# A minibinder on the strands of a DUF2796 domain

The starting design is a helical minibinder of 63 residues, modelled against the strands of a DUF2796 domain-containing protein from the Solemya velum gill symbiont.

Target: MTLLFSSLLIYPIQILASEHEHDHEHHAAHVHGEAQLLIAVDSHHLDIEFSSPAMNLVGFEYQPQNNSQLEAVKSAIDILNQPDQLFILPIDAECEALSLNVESPFSGHEEHAHGEETHSDFAAHYHFQCANMSQLKRIEINIFKQFPATDVIEVQSISRQGQQKRDLTPEHNSVEL

Starting binder: MLNIYKFLFRVVKYRFKDDFPDEVEDLDLNDPEDQKIFIDEMIEFARSIGDPVWLRVFLPYRQ

Modelled complex:
């Protein structure tokens, strides 16, 4: 059971998971099964950042130790480099991915002691330009299908409508903009 | 965990390129003091370019 949130909080001081407060002291909580999306929309651009514990994407959080694990990392990177498989955008919005960048936690040459407290996250950044932004009313998040160990995605979206936060699940996987 | 300030920095810098203010390039956006400076500078920037969308984005972050 990974809900160590039953500890405390809070600042000495404990933070309940639902409070959104930025706590500088121990905010680096890393929860398997959870991932994050940040979305920003303006007149012609859609920007998305995705972050997930490596456990959700490849099933481990240490340096790959065999060919099966190396293939899992390569597969995760390949999937993350295909934003059209992760984010279903309305065709009428006419969006085009201008650039993307995928960061794997396994590219470093660092040795980790047997600790577990490794912060092994994948991150991906996507920049889209959309010719018909008025048609970009929602985004379907297909991440749960591509990475089934993902249970919840916390989304924060920023648009002309303001800021919204919501949690997505496999059953409710759409973000309204 | 994603940092909303770093995200906003990257988005605005990518979007405005050469018009993006140099004053914020050296900030450490993990530092709450620098986060505050960043937000104040972004509000001023959004006003200077007359962009109501980005102004609306940054105003709630002002401390």
């Amino acid at each position: 059971m990974t809900l160590l949130f039953s500890s405390l909080l809070i600042y000495p001081i404990q933070i309940l998971a639902s409070e959104h407060e930025h706590d500088h002291e121990h905010h680096a909580a890393h929860v398997h099964g959870e991932a994050q999306l940040l979305i920003a929309v303006d007149s012609h651009h859609l920007d998305i950042e995705f972050s997930s514990p490596a456990m959700n994407l490849v099933g481990f959080e240490y340096q790959p130790q065999n060919n099966s694990q190396l293939e899992a990392v390569k597969s995760a990177i390949d999937i993350l480099n295909q934003p059209d498989q992760l984010f279903i955008l309305p065709i009428d919005a006419e969006c085009e991915a201008l650039s993307l960048n995928v960061e794997s936690p396994f590219s470093g040459h660092e040795e980790h002691a047997h600790g577990e407290e490794t912060h092994s996250d994948f991150a991906a950044h996507y920049h889209f330009q959309c010719a018909n932004m008025s048609q970009l009313k929602r985004i379907e998040i297909n991440i749960f299908k591509q990475f089934p160990a993902t249970d919840v995605i916390e989304v924060q979206s920023i648009s002309r409508q303001g800021q919204q936060k919501r949690d997505l699940t496999p059953e409710h996987n759409s973000v309204e903009l | 965990m994603l940092n909303i300030y770093k995200f906003l920095f990257r988005v605005v810098k990518y979007r405005f390129k050469d018009d993006f203010p140099d004053e914020v390039e050296d900030l450490d956006l993990n530092d709450p003091e620098d986060q505050k400076i960043f937000i104040d500078e972004m509000i001023e920037f959004a006003r200077s370019i007359g962009d109501p969308v980005w102004l609306r984005v940054f105003l709630p972050y002002r401390q």

The binder's Leu2 makes a backbone hydrogen bond to target Gln36. Helix 1 follows, laying Phe7 over target Leu38, Ile39 and Ala40 and pairing Arg10 and Arg15 with nearby carboxylates. Helix 3 meets the target between Ile158 and Gln163.

All structures and binding effects described here are computed, and none has been measured. Each step mutates the binder and is compared with the baseline, the best design up to that point.

## The amino terminus and helix 1

Step 1, F7G+Y14F+R56Y, is disfavored by the calculation, and no reliable pose emerges. Glycine removes the ring spanning target Leu38 to Ala40 and is a poor helix former. The other mutations remove a hydroxyl near target His127 and the side chain bonded to the backbone of target Arg160. Their separate effects are unknown.

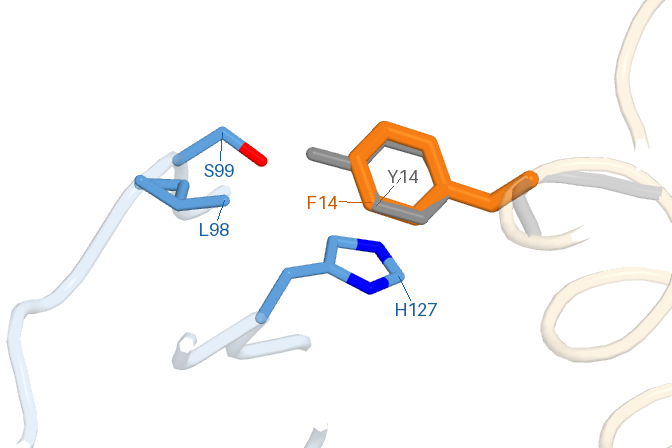
Y14F overlaid on the earlier pose near target Leu98, Ser99 and His127, with the old side chain gray, the new one orange and target residues blue. Throughout, dashed lines are the polar contacts of just the one model drawn; the description keeps to bonds found in a majority of the models.

Step 2, L2V, is predicted to be neutral. Valine keeps the backbone hydrogen bond and the packing on target Gln36 and Leu38, but no longer reaches Glu49 or Ser51. Those outer contacts appear dispensable here, and Leu2 stays.

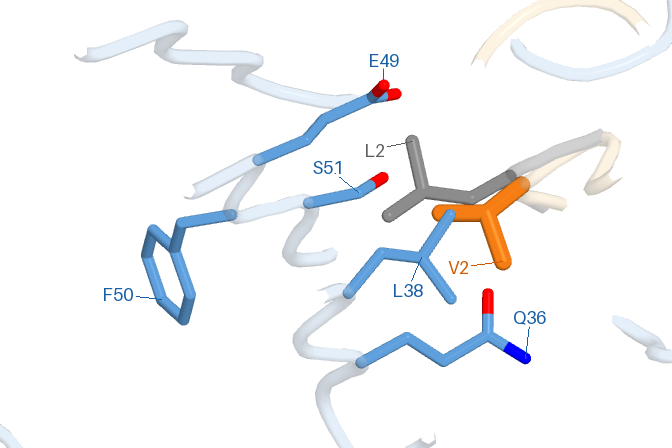
L2V beside target Gln36, Leu38, Glu49 and Ser51.

Step 3, L2F+F7I+Y61A, is predicted to be deleterious. It enlarges residue 2, replaces the broad ring at position 7 with a branched side chain, and removes the tyrosine bonded to target Gln163. The variant cannot be placed with confidence, so its contacts offer no explanation.

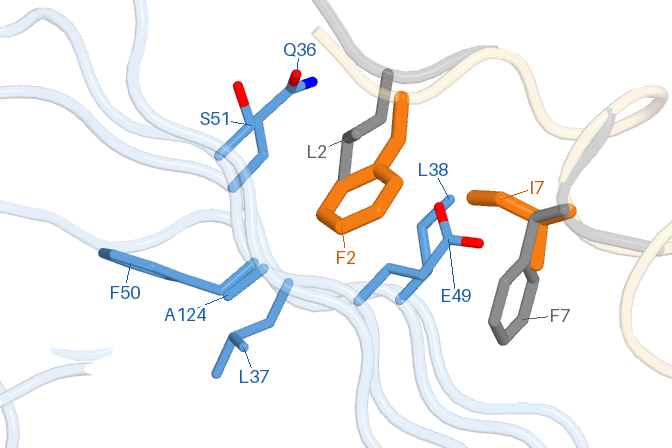
L2F and F7I overlaid on the earlier pose near target Gln36, Leu38 and Glu49.

In step 4, the calculation disfavors R15M and again finds no dependable pose. Arg15 forms salt bridges with target Asp42 and Asp47 and a hydrogen bond to His45. Methionine is long but uncharged, so the loss of charge pairing is a likely cause.

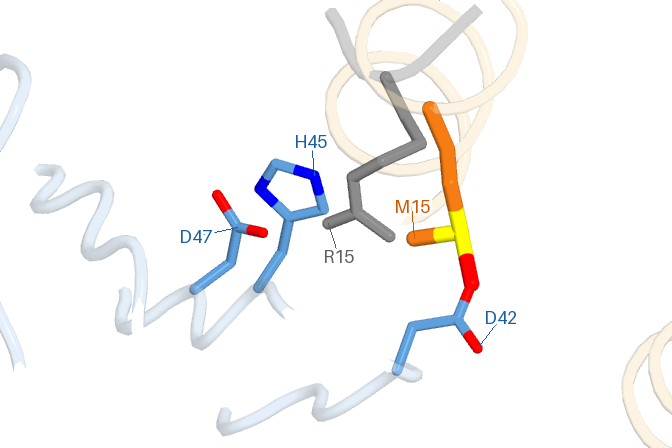
R15M near target Asp42, His45 and Asp47.

Step 5, Y14R, is predicted to be strongly beneficial. Tyrosine only rests on target His127, whereas arginine packs on both His127 and His45 and forms a salt bridge with Asp47. The binder's Arg15 gives up His45, while its Leu2 gains target Leu37 and Phe50. A second cation probably suits this acidic patch, and Arg14 enters the baseline.

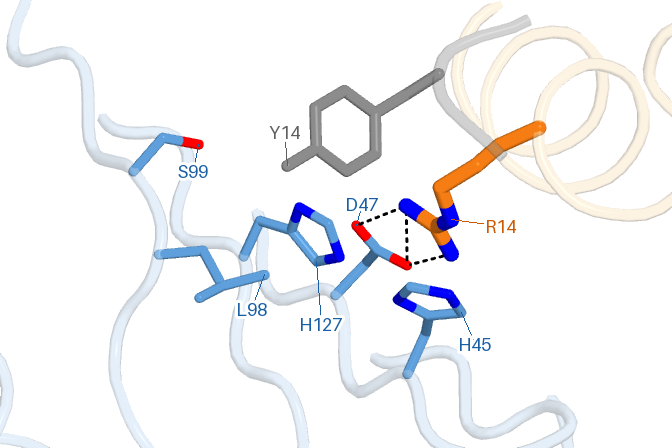
Y14R among target His45, Asp47 and His127.

## Helix 3 and the stretch from target Gln156 to Gln163

Step 6, Y61Q, is strongly disfavored by the calculation. In the baseline, Tyr61 hydrogen-bonds to target Gln156 and Gln163 and packs on the latter. Glutamine keeps only the bond to Gln163, and the binder's Arg56 and Val57 lose target Gly162. This end of the helix may sit less snugly as a result.

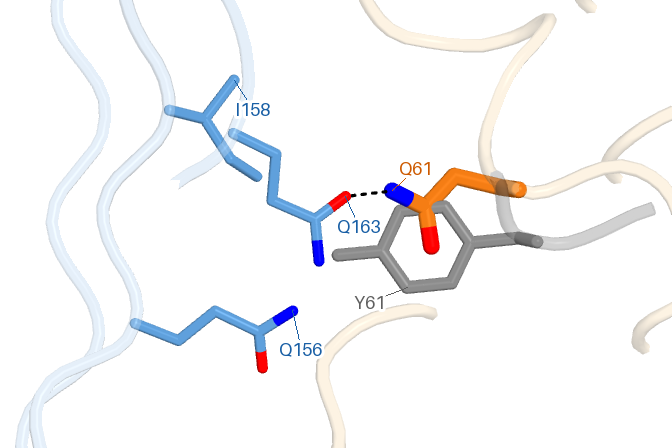
Y61Q near target Gln156, Ile158 and Gln163.

For V57N, step 7, the predicted effect is severely deleterious. Valine packs on target Ile158 and Gly162; asparagine retains only Ile158, and the binder shifts, losing contacts as far away as its amino terminus. A polar amide probably fits poorly against the isoleucine's hydrocarbon.

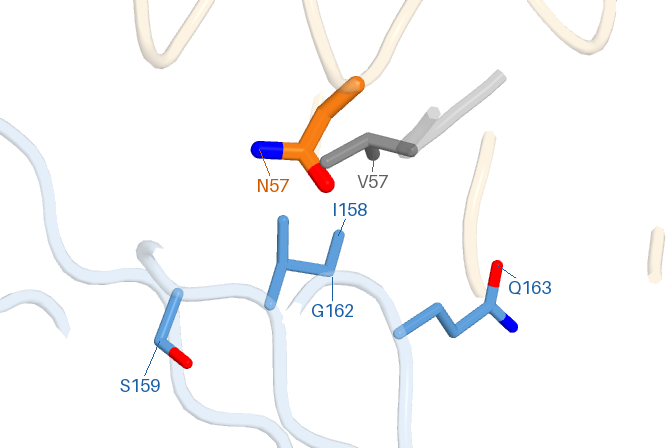
V57N beside target Ile158 and Gly162.

Step 8 combines R10Q+R56N+V57S, which the calculation heavily disfavors. Gln10 loses the salt bridge to target Glu49. Asn56 loses the hydrogen bond to the backbone of target Arg160, and Ser57 only grazes Ile158 and Ser159. The polar residue at 57 echoes step 7, although any of these losses could contribute.

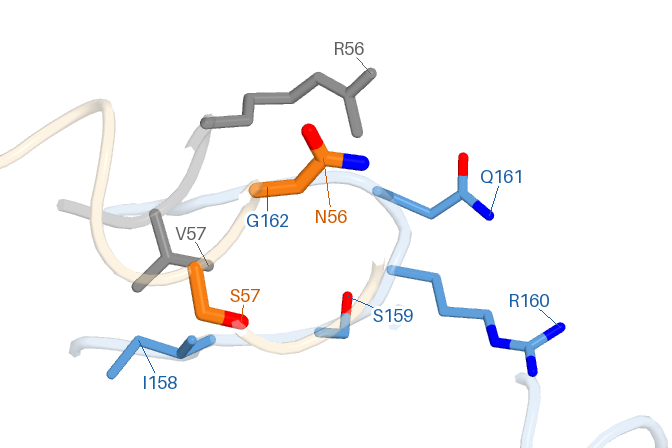
V57S and R56N along target Ile158 to Gly162.

Step 9, V12L+P60E+Y61M, is predicted to be beneficial, and all three mutations are carried forward. Residue 12 has no stable target contact in either form. Where Pro60 packs on target Gln163, glutamate hydrogen-bonds to that residue's backbone, and replacing proline may also relax the helix. Met61 merely brushes Gln163, so the tyrosine's hydrogen bonds are dispensable in this combination and may not explain step 6. No mutation can be credited alone.

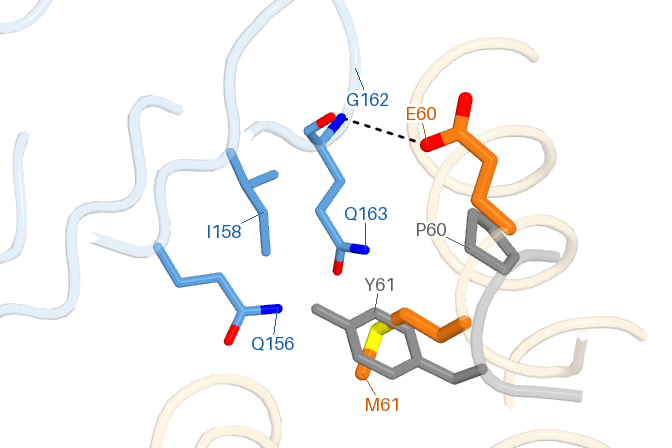
Y61M and P60E near target Gln156 and Gln163.

## The packing faces of both helices

Step 10, I4L+F7Y+L8F, is predicted to be strongly deleterious. Leu4 keeps target Gln156 but loses Leu38, while Phe8 still meets Ile158. Tyr7 adds hydrogen bonds to the backbone of target Leu38, Ala40 and Asp47. However, the pose moves and the binder's Leu2 loses its backbone bond to Gln36. New hydrogen bonds need not pay for a disturbed fit.

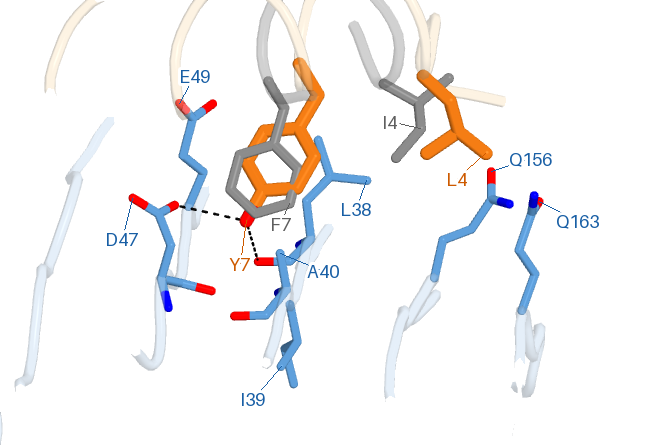
F7Y and I4L near target Leu38, Ala40, Asp47 and Gln156.

The calculation favors step 11, L12V+V53M, which becomes the baseline. Residue 12 reverts to valine, still without steady contact. Val53 touches only target Arg160, whereas the longer methionine also reaches Asp42 and Ser159. That reach is a plausible source of the gain, though the two mutations are not tested separately.

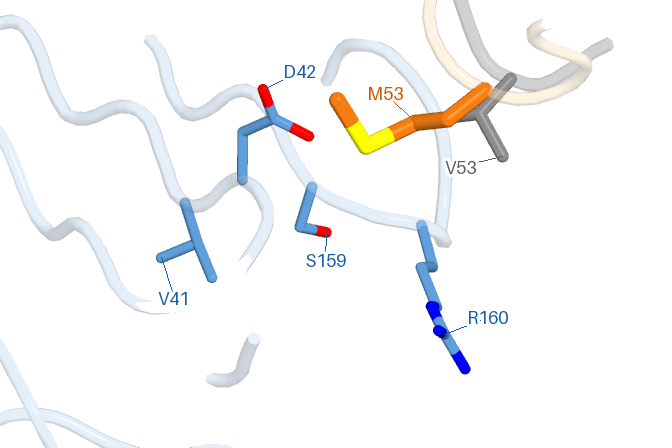
V53M between target Asp42, Ser159 and Arg160.

Step 12, F7Y+R10L+M53A, is sharply disfavored by the calculation. Tyr7 again bonds to the target backbone, but it loses the packing on Ile39. Leu10 cannot pair with target Glu49, and Ala53 is too short to hold any contact. Burying a hydroxyl may itself be costly, but the other losses obscure its effect.

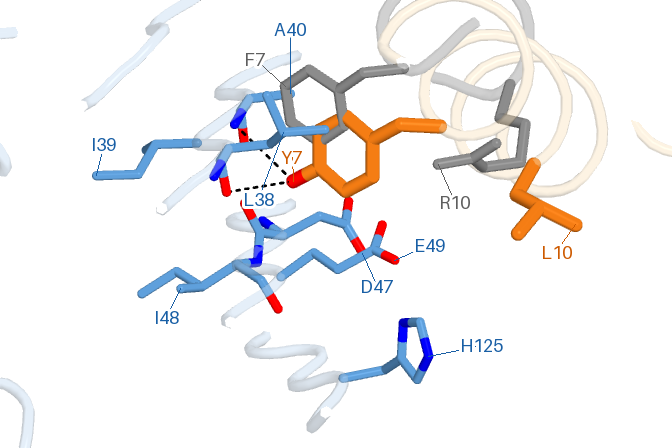
F7Y and R10L near target Leu38, Ala40 and Glu49.

Step 13 makes F7I alone, with a strongly deleterious predicted effect. Isoleucine keeps target Leu38 and Glu49 but loses Ile39, Ala40 and Asp47, and the binder's Val11 also leaves Ala40. Hydrophobicity is apparently insufficient here: the flat ring covers a surface that a shorter, branched side chain cannot.

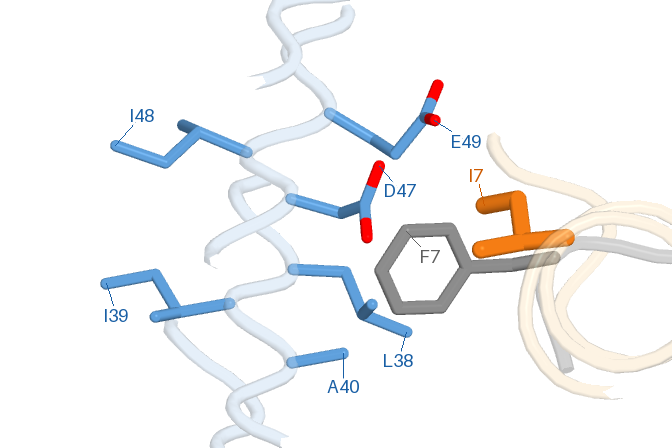
F7I over target Leu38, Ile39, Ala40, Asp47 and Glu49.

## The acidic patch and its surroundings

Step 14, F7L+R15Y+W54H, is also predicted to be highly deleterious. Leu7 misses target Ile39 and Asp47. Tyr15 retains target Ser43 but forfeits the salt bridge to Asp42. In the baseline, Trp54 both hydrogen-bonds to target Asp42 and packs on Ile158; the smaller histidine keeps only the Asp42 interactions. The losses at 7 and 15 agree with steps 13 and 4.

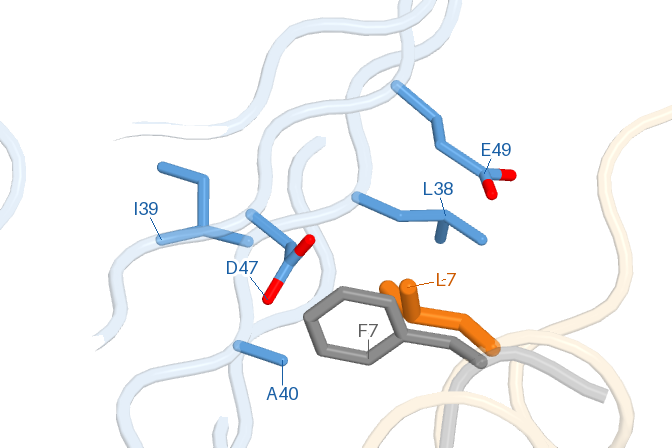
F7L near target Leu38, Ala40 and Glu49, with the old binder overlaid on the new pose.

The calculation strongly disfavors step 15, R14Q+W54M+R56L. Gln14 gives up the salt bridge to target Asp47 and meets Ser99 and His125 in a shifted pose. Met54 loses target Asp42 and scarcely reaches Ile158. Arg56, which in this baseline bonds to the backbone of target Gln161, becomes a leucine with no stable contact. Each mutation removes a polar link that plausibly helps to position the binder.

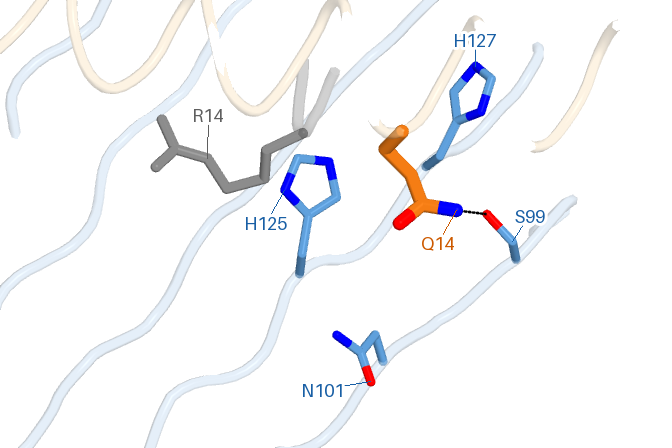
R14Q near target Ser99, His125 and His127, with the old binder overlaid on the new pose.

In step 16, F7H+M53Q+R56M is predicted to be very deleterious. His7 gains a hydrogen bond to target Glu49 but leaves Ile39 and Ala40 uncovered, suggesting that a smaller, polar ring is a poor substitute. Gln53 retains only target Arg160, and Met56 cannot donate the side-chain hydrogen bond to Gln161.

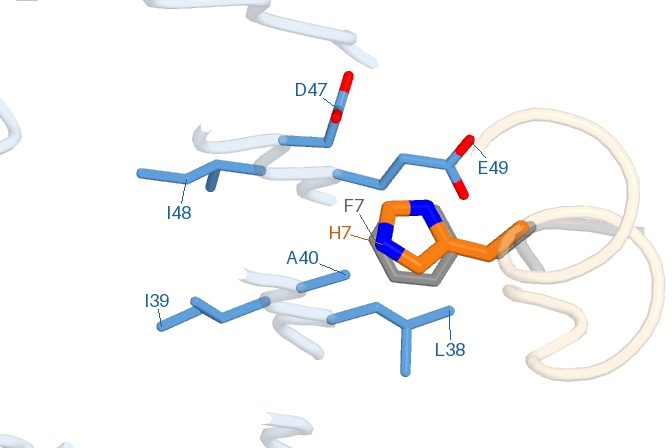
F7H over target Leu38, Asp47 and Glu49.

Step 17, R14Y+M53V, is heavily disfavored by the calculation. Both positions return to their starting residues. Tyr14 keeps its packing on target His127 but loses His45 and the Asp47 salt bridge, while Val53 touches only Asp42. The result is consistent with steps 5 and 11.

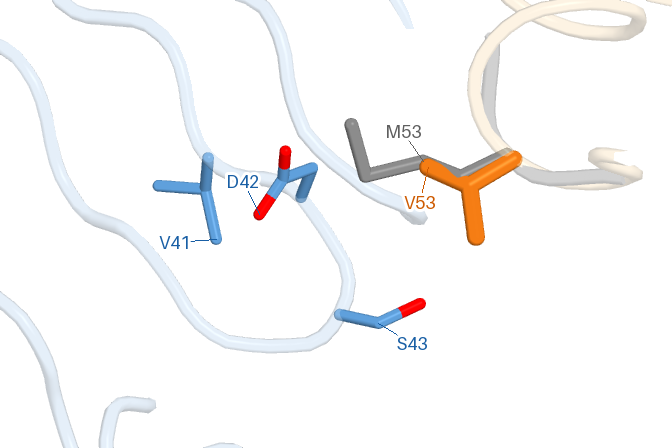
M53V near target Val41, Asp42 and Ser43, with the old binder overlaid on the new pose.

Step 18, L2I+E60K, is predicted to be deleterious. Ile2 keeps all of leucine's partners except target Phe50, and Lys60 still bonds to the backbone of target Gln163. The binder's Arg56 and Val57, however, lose target Gly162, and Arg56 loses its bond to Gln161. The charge reversal may unsettle helix 3, but the contacts do not establish a cause.

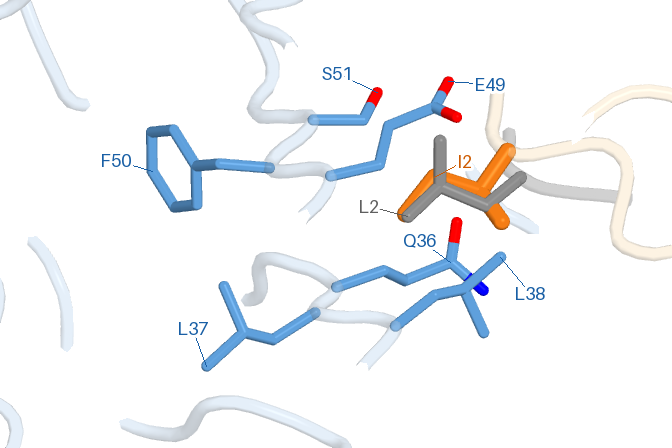
L2I beside target Gln36, Leu38 and Phe50.

Step 19, V11Y+R14F+W54R, is strongly disfavored by the calculation. Tyr11 keeps valine's contacts with target Ala40 and Asp47 and adds a hydrogen bond to Asp42. Arg54 forms a salt bridge with Asp42 but abandons Ile158, and Phe14 retains only target His127. New bonds to Asp42 apparently fail to offset the lost packing and the missing charge beside Asp47.

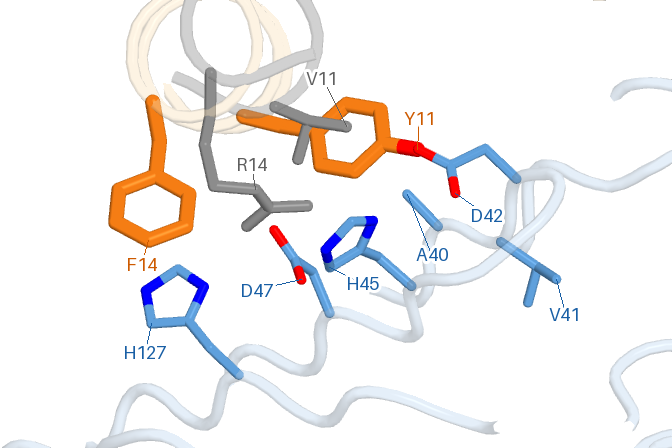
V11Y and R14F near target Ala40, Asp42, Asp47 and His127.

## What this target asks of a binder

The best design is the baseline from step 11, carrying Y14R+V53M+P60E+Y61M. It is strongly favored over the start by the calculation, and its interface is modelled with confidence.

Final binder: MLNIYKFLFRVVKRRFKDDFPDEVEDLDLNDPEDQKIFIDEMIEFARSIGDPMWLRVFLEMRQ

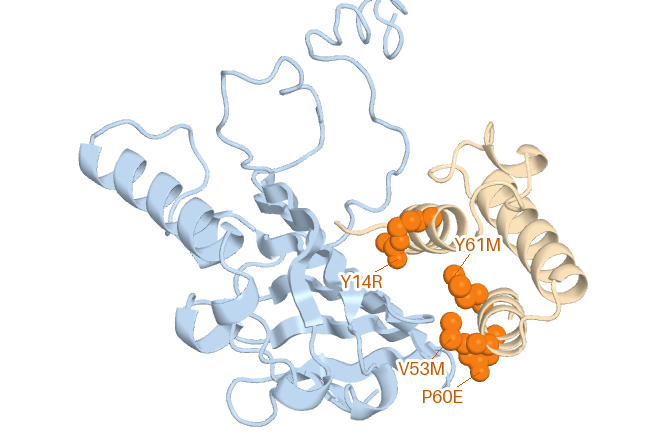
The final complex, with the target pale blue, the binder pale orange and side chains that differ from the start as orange spheres.

The predictions favor a nonpolar center bordered by positive charge. Binder position 7 prefers phenylalanine, spread across target Leu38, Ile39 and Ala40, and position 57 prefers valine to asparagine against target Ile158. Arginines at 14 and 15 pair with target Asp47 and Asp42. Single mutations support these four choices.

Evidence from combined mutations is less direct. It favors Arg10 opposite target Glu49, a long methionine at 53, and Trp54 spanning target Asp42 and Ile158. Arg56 and Glu60 supply hydrogen bonds to the backbone of target Gln161 and Gln163. Position 2 bonds to target Gln36 through its own backbone and tolerates valine in the starting design.

The predictions argue against shrinking the ring at 7 or making it polar, neutralizing the helix 1 arginines, and putting a polar residue at 57 or glutamine at 61. Above all, they discourage adding hydrogen bonds at the expense of established packing and salt bridges.